# A nanobody against a Bacillus group-specific protein

The target was a group-specific protein from Bacillus, or possibly one domain of it.

Target sequence: MSPYSKITVSSGKTYMTPFDLQHLIEKMMSGNNGKICDEFIQIVTIDTETGEEKQVVLNPQQIVVMEEAKFKRTPHVPAVFKYENQ

Starting nanobody, numbered sequentially like the target: QVQLVESGGGSAQPGGSLRLSCAVSGSIGKINSLGWFRQAPGKQRELVARIYAATGTENYADSVKGRFTISRDNGWNTVYLQSNSLKPEDSAVYYCNVRQFSSSLADTDNYWGQGTQVTVSS

All structures and effects described here came from computation, not from experiment.

## CDR3 and CDR1 at the target's strands

The first trial combined Phe101Trp and Leu105Ile in CDR3, and the variant was predicted to bind less strongly than the parent sequence. Phe101 had rested against target Pro18, Val44 and Ile46, while Leu105 met target Phe19 and His23 and formed a backbone hydrogen bond with Val44. The variant could not be placed reliably. Either the larger ring or the altered branching may have spoiled the fit, and neither edit was kept.

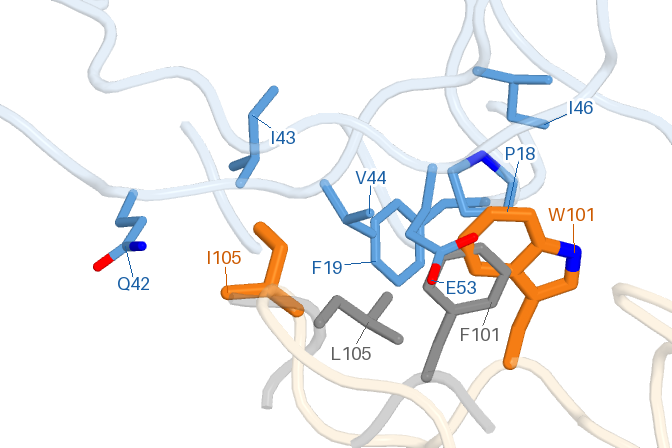
Phe101Trp and Leu105Ile, with old side chains in gray, new ones in orange and target residues, including Pro18, Phe19, Val44 and Ile46, in blue. Each close-up shows one of several predicted models, with close polar atoms joined by dashes; the discussion ignores those that don't recur across predictions.

With Asn32Ser in CDR1, modelled binding improved. Asn32 had only grazed target Gly51 and Glu53, whereas serine lay against Glu53 and hydrogen-bonded to it, suggesting that a short hydroxyl side chain suited this carboxylate. As the binder resettled, Phe101 reached Glu53, Leu105 reached target Lys27 and Ser103 gained a backbone hydrogen bond to target His23, although Ala106 lost one to target Gln42. The edit entered the parent sequence.

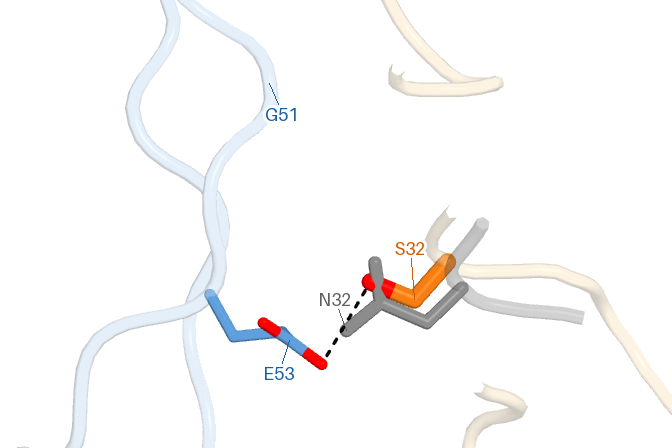
Asn32Ser beside target Gly51 and Glu53.

Thr108Asn in CDR3 was predicted to disfavor binding strongly. Thr108 had leaned on target Glu53, and no dependable arrangement emerged with asparagine. Trading a compact, partly nonpolar side chain for an amide may have removed useful packing. Threonine stayed.

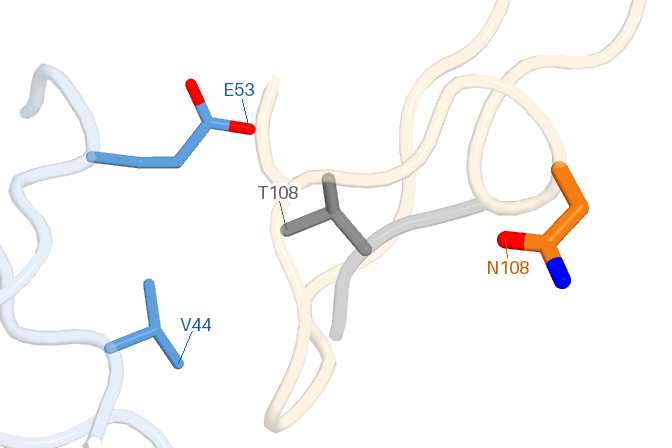
Thr108Asn, laid onto the earlier design's pose, with target Val44 and Glu53.

## CDR2 and the other binding loops

When Gly56Asp in CDR2 and Ala106Ser in CDR3 were applied together, binding was expected to strengthen. Gly56 had brushed target His76, and aspartate instead brushed target Arg73, a complementary charge but only a marginal contact. Ser106 retained alanine's contact with target Gln42 and its backbone hydrogen bond to target Gln55. Binder Thr55 gained a hydrogen bond to the backbone of target Gly51, while Thr57 lost its packing against target Thr50. Neither edit could be credited alone, and both were carried forward.

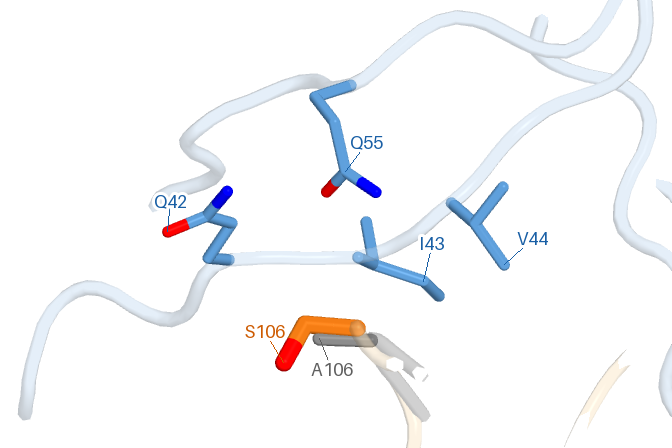
Ala106Ser with target Gln42, Ile43, Val44 and Gln55.

Tyr52Ile in CDR2 brought a predicted loss of affinity. The tyrosine had covered target Thr50, Gly51 and Glu52, but isoleucine reached only Gly51. The binder moved, and although Arg99 gained packing against target Glu53, Ser32 lost it, and Thr55 and Thr57 each gave up a hydrogen bond to the target's backbone. The broad ring probably helped seat CDR2, and it was retained.

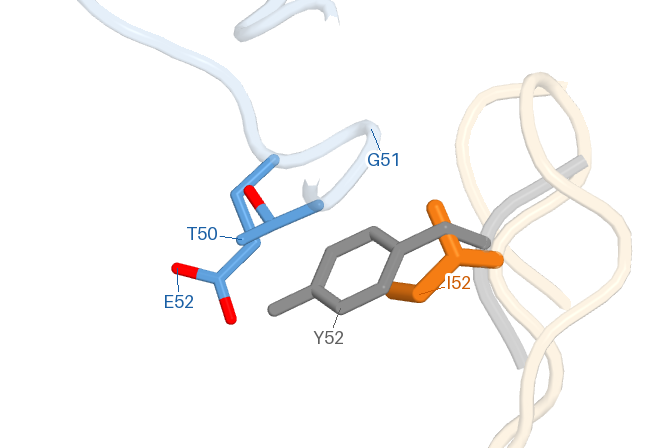
Tyr52Ile against target Thr50, Gly51 and Glu52.

With Leu34Met in CDR1, computed binding stayed level. Neither side chain made lasting contact with the target, consistent with a conservative exchange outside the interface. The parent sequence kept leucine.

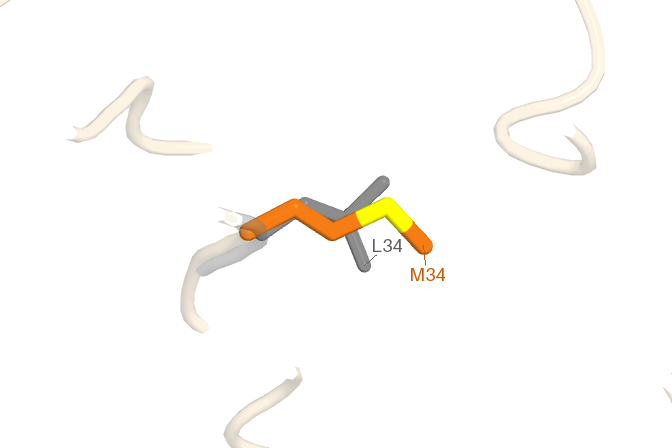
Leu34Met, with no target residue near enough to be drawn.

The variant carrying Thr55Asn in CDR2 and Phe101Leu in CDR3 was predicted to bind far less strongly. Thr55 had hydrogen-bonded to the backbone of target Thr50 and Gly51 while touching target Phe71, and Phe101 had spanned target Pro18, Val44, Ile46 and Glu53. The variant found no trustworthy placement. Two well-connected residues had changed at once, so the loss could not be apportioned, and both edits were dropped.

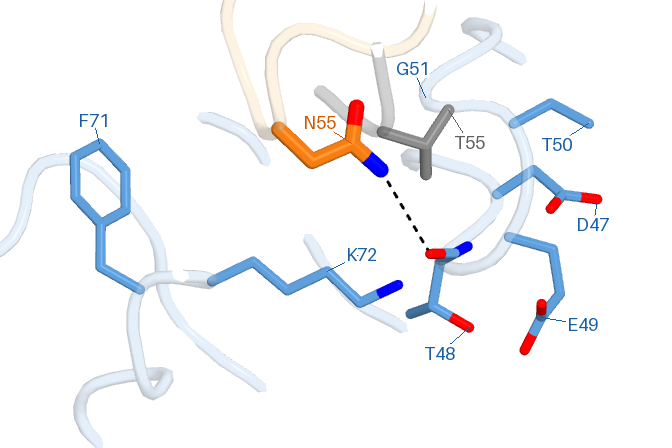
Thr55Asn near target Thr50, Gly51 and Phe71.

## CDR3 between helix and strands

After Ser103Val and Ser104Trp, the binder ended up binding worse in the model. Valine lost the backbone hydrogen bond that Ser103 had made to target His23. Ser104 had skimmed target Phe19, and tryptophan, for all its size, merely skimmed Phe19 and Lys27. In the altered pose, Asp107 gained a hydrogen bond to target Gln55, but Leu105 came away from target Lys27 and Ile43. The added bulk apparently displaced the loop without finding a pocket, and both serines stayed.

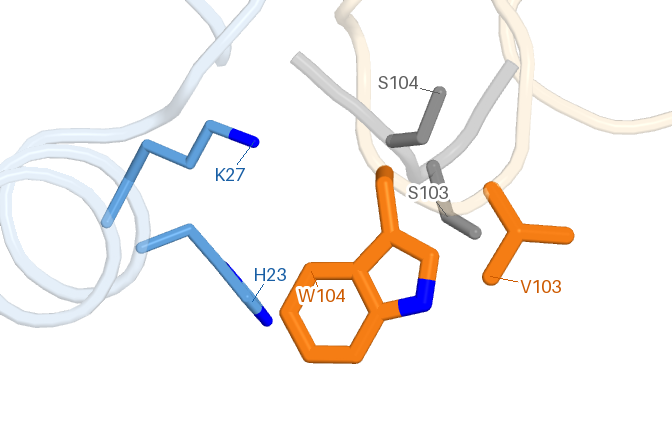
Ser103Val and Ser104Trp near target His23 and Lys27.

Applied to the parent sequence, Thr108Val was predicted to favor binding. Valine has nearly the shape of threonine, with a methyl in place of the hydroxyl. It kept the contact with target Glu53 and added target Val44, while a change in pose brought Arg99 against Glu53. Together with the asparagine result, this suggested a site suited to compact nonpolar groups, despite the nearby charge. Val108 was carried forward.

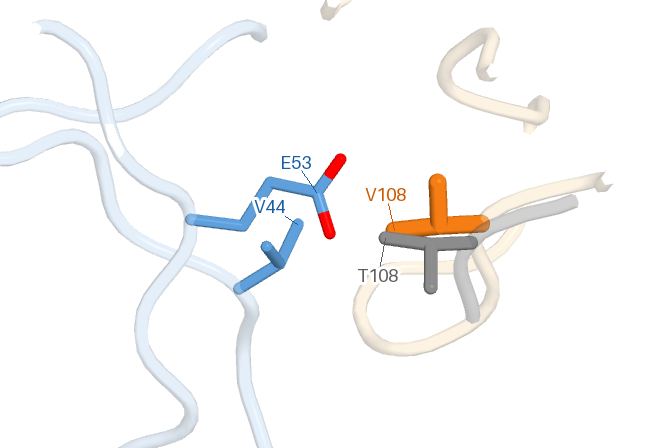
Thr108Val beside target Val44 and Glu53.

When Ala53Val in CDR2 and Ser106Pro in CDR3 were applied, binding was expected to weaken. Valine lost Ala53's backbone hydrogen bond to target Arg73. Proline kept serine's contacts and added packing against target Ile43 and Gln55, and binder Lys30, Tyr52 and Asp56 also gained contacts. However, the backbone hydrogen bonds from Ser103 to target His23 and from Leu105 to target Val44 disappeared. The extra packing seemingly did not repay the lost bonds, and neither edit was kept.

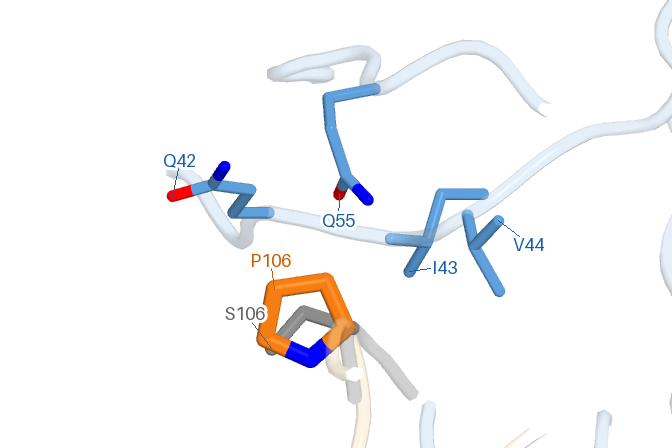
Ser106Pro with target Gln42, Ile43, Val44 and Gln55.

## The surroundings of target Ile46 and Glu53

Ser32Met in CDR1 with Ala54Phe in CDR2 gave a large predicted loss of affinity. Methionine still touched target Glu53 but could not reproduce serine's hydrogen bond. Phenylalanine kept alanine's contacts with target Tyr4, Ile46 and Phe71 and extended to Met16 and Thr48. The binder shifted, Thr55 left Phe71, and Arg99 and Phe101 no longer lay against Glu53. This trial alone could not separate the edits, and both were discarded.

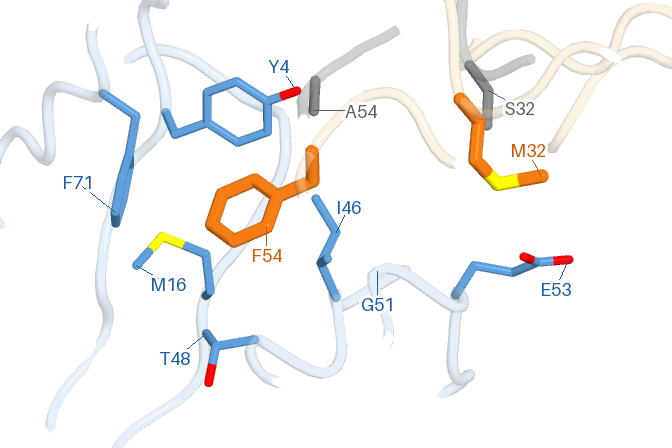
Ser32Met and Ala54Phe with target Tyr4, Met16, Ile46, Thr48, Glu53 and Phe71.

With Phe101Leu and Ser106Tyr in place, modelled binding fell sharply. Leucine held only target Pro18, giving up Val44, Ile46 and Glu53. Tyrosine abandoned serine's partners, target Gln42 and Gln55, for Phe19 and Lys27. In the new pose, Tyr52 gained target Thr50, but Ala54 lost Ile46, Ser103 lost His23 and Leu105 lost Lys27. CDR3 appeared to have been unseated by one or both edits, and the parent sequence stood.

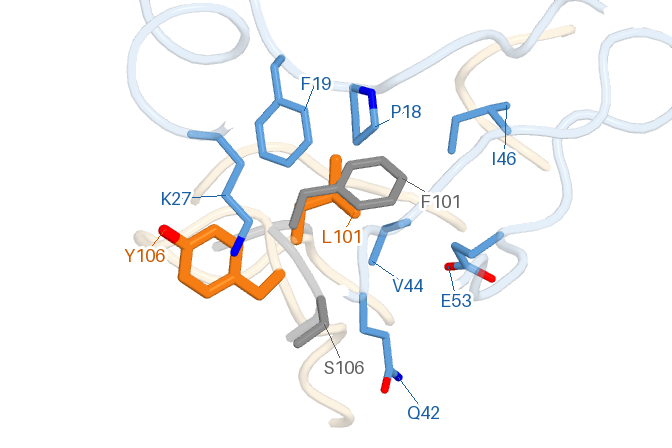
Phe101Leu and Ser106Tyr with target Pro18, Phe19, Lys27, Gln42, Val44 and Ile46.

The Ser32Asp variant was predicted to bind far less strongly than the parent sequence. Serine had hydrogen-bonded to target Glu53, whereas aspartate yielded no reliable complex. Repulsion between neighboring carboxylates was a likely cause, and serine was retained.

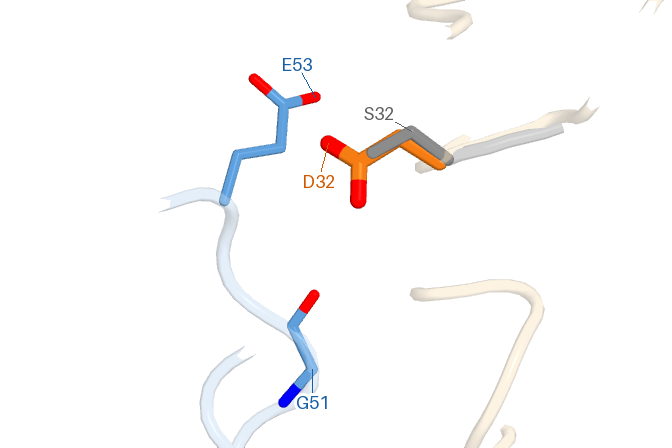
Ser32Asp, laid onto the earlier design's pose, with target Gly51 and Glu53.

## CDR2 at the target's loops

As for Thr55His, the binder was computed to bind worse. Histidine still touched target Thr50 and Phe71, but it reached over to Thr48, hydrogen-bonding to that backbone instead of those of Thr50 and Gly51. Neighboring Ala54 lost target Ile46. Threonine, which stayed, probably had the size and hydroxyl position that best matched this loop.

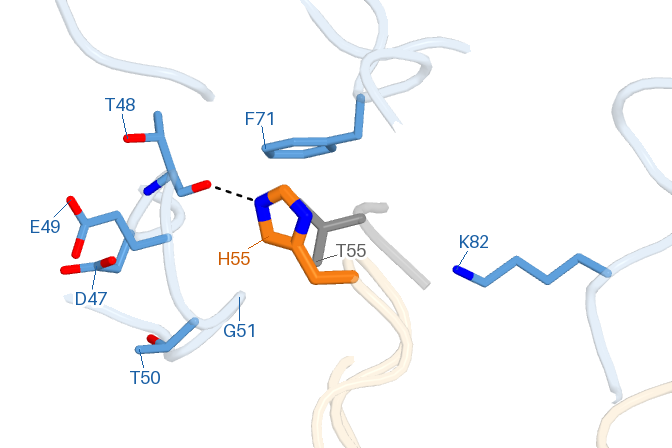
Thr55His near target Thr48, Thr50, Gly51 and Phe71.

Applied alone, Ala54Phe was predicted to be roughly neutral for binding. The ring again added target Met16 and Thr48 to alanine's contacts. As the binder adjusted, however, Thr55 lost target Phe71 and Thr57 lost its hydrogen bond to target Thr50, so gains and losses may have cancelled. The earlier large loss thus pointed to Ser32Met, alone or in combination. Alanine was kept.

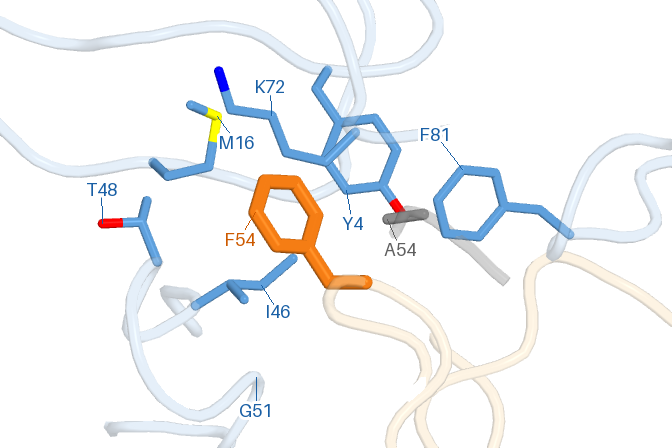
Ala54Phe with target Tyr4, Met16, Ile46 and Thr48.

## Side chains facing the target's strands

When Ser32Asn restored the starting residue, binding was expected to weaken. Asparagine now hydrogen-bonded to target Glu53 but lacked serine's close packing, and Arg99, Phe101 and Val108 all lost theirs against that glutamate. A hydrogen bond alone seemed insufficient. Serine, which remained, was probably small enough to let the other side chains close in.

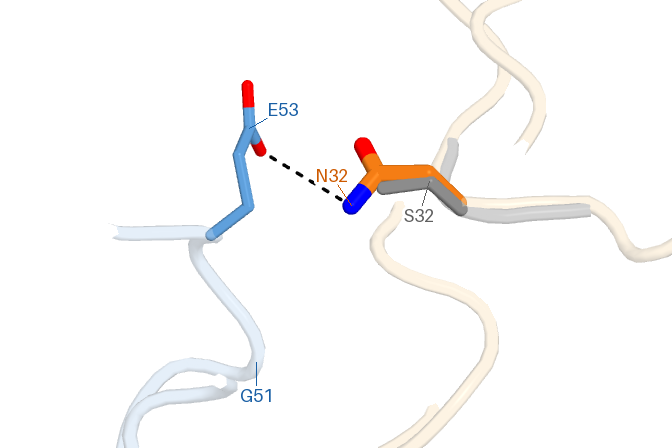
Ser32Asn beside target Gly51 and Glu53.

Val108Arg carried a large predicted loss of affinity. Arginine kept valine's contacts with target Val44 and Glu53 and even added a salt bridge to the glutamate, so the contacts did not explain the result. Confining a long, charged side chain at a compact site may have been costly, especially with Arg99 already paired to Glu53. Valine stayed.

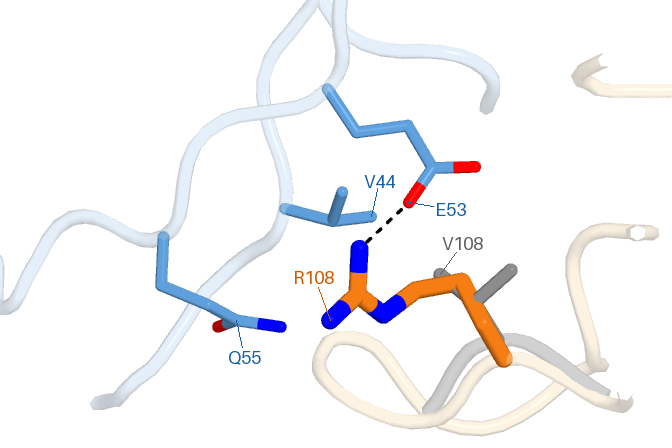
Val108Arg with target Val44, Glu53 and Gln55.

With Ala54Pro in place, modelled binding was about unchanged. Proline touched target Tyr4, Ile46 and Phe71 just as alanine had, although Phe101 lost contact with target Glu53. The position appeared tolerant of varied nonpolar side chains, and the edit was not adopted.

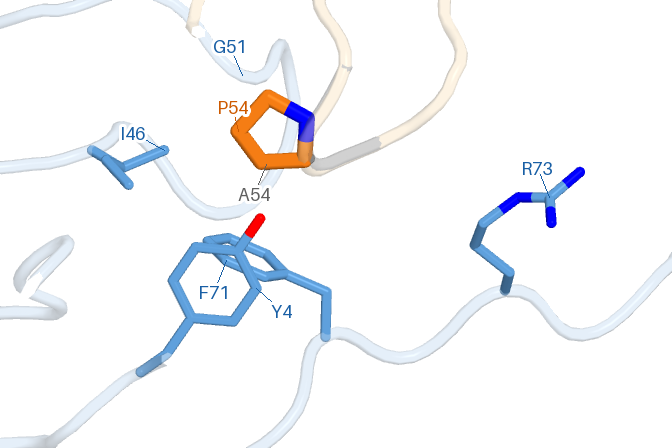
Ala54Pro with target Tyr4, Ile46 and Phe71.

The Phe101Ile variant was predicted to bind far less strongly. Isoleucine kept target Pro18 and picked up Phe19, but left Val44, Ile46 and Glu53. As the binder moved, Tyr52 gained target Thr50 and Ala54 lost Ile46. Hydrophobicity alone seemed inadequate without the reach and flat shape of the phenyl ring, so phenylalanine was retained.

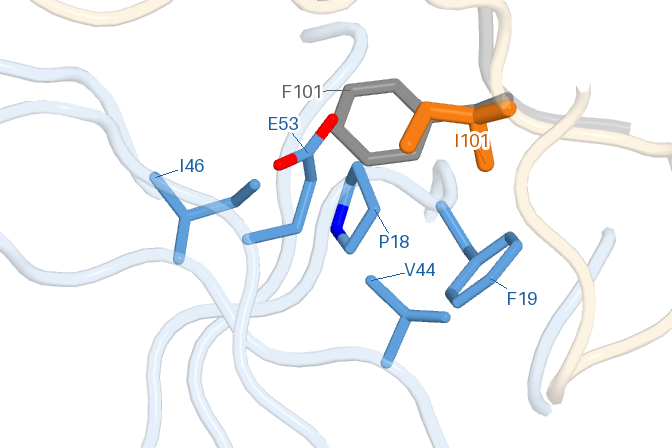
Phe101Ile with target Pro18, Phe19, Val44, Ile46 and Glu53.

## The interface as a whole

The best design carried Asn32Ser, Gly56Asp, Ala106Ser and Thr108Val. It was predicted to bind far better than the starting nanobody, and its interface was modelled with confidence.

Final sequence: QVQLVESGGGSAQPGGSLRLSCAVSGSIGKISSLGWFRQAPGKQRELVARIYAATDTENYADSVKGRFTISRDNGWNTVYLQSNSLKPEDSAVYYCNVRQFSSSLSDVDNYWGQGTQVTVSS

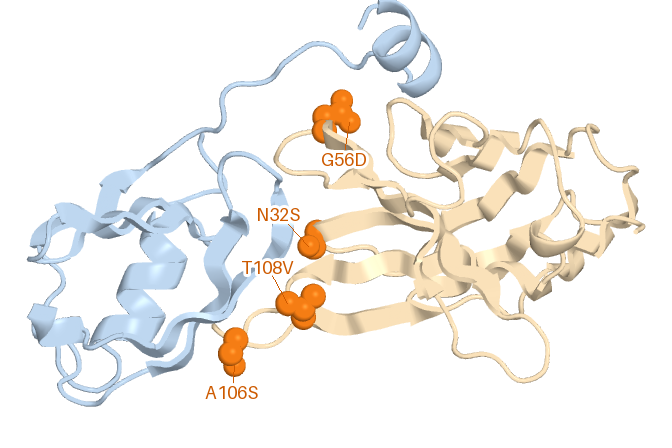
The final complex, with the target in pale blue, the binder in pale orange and side chains that differ from the start as orange spheres.

The predictions favored a close-fitting cluster around target Glu53: a small hydroxyl side chain at binder position 32, a salt bridge from Arg99 and a compact nonpolar residue at 108 that also reached target Val44. They favored phenylalanine at 101 across target Pro18, Val44 and Ile46, since every variant replacing it fared worse.

In CDR2, they favored the ring of Tyr52 and the hydroxyl of Thr55 against target Thr50 to Glu52, while position 54 accepted alanine, proline or phenylalanine. Better designs preserved the backbone hydrogen bonds from binder Ser103, Leu105 and Ser106 to target His23, Val44 and Gln55. Binder Lys30, which hydrogen-bonded to target Pro3 and Pro18, went untested, and Asp56 and Ser106 were favored only as a pair.

The predictions argued against acidic or larger residues at 32, asparagine or arginine at 108, and paired edits that crowded or stiffened CDR3 from 103 to 106. They did not reward new contacts won at the expense of the existing fit.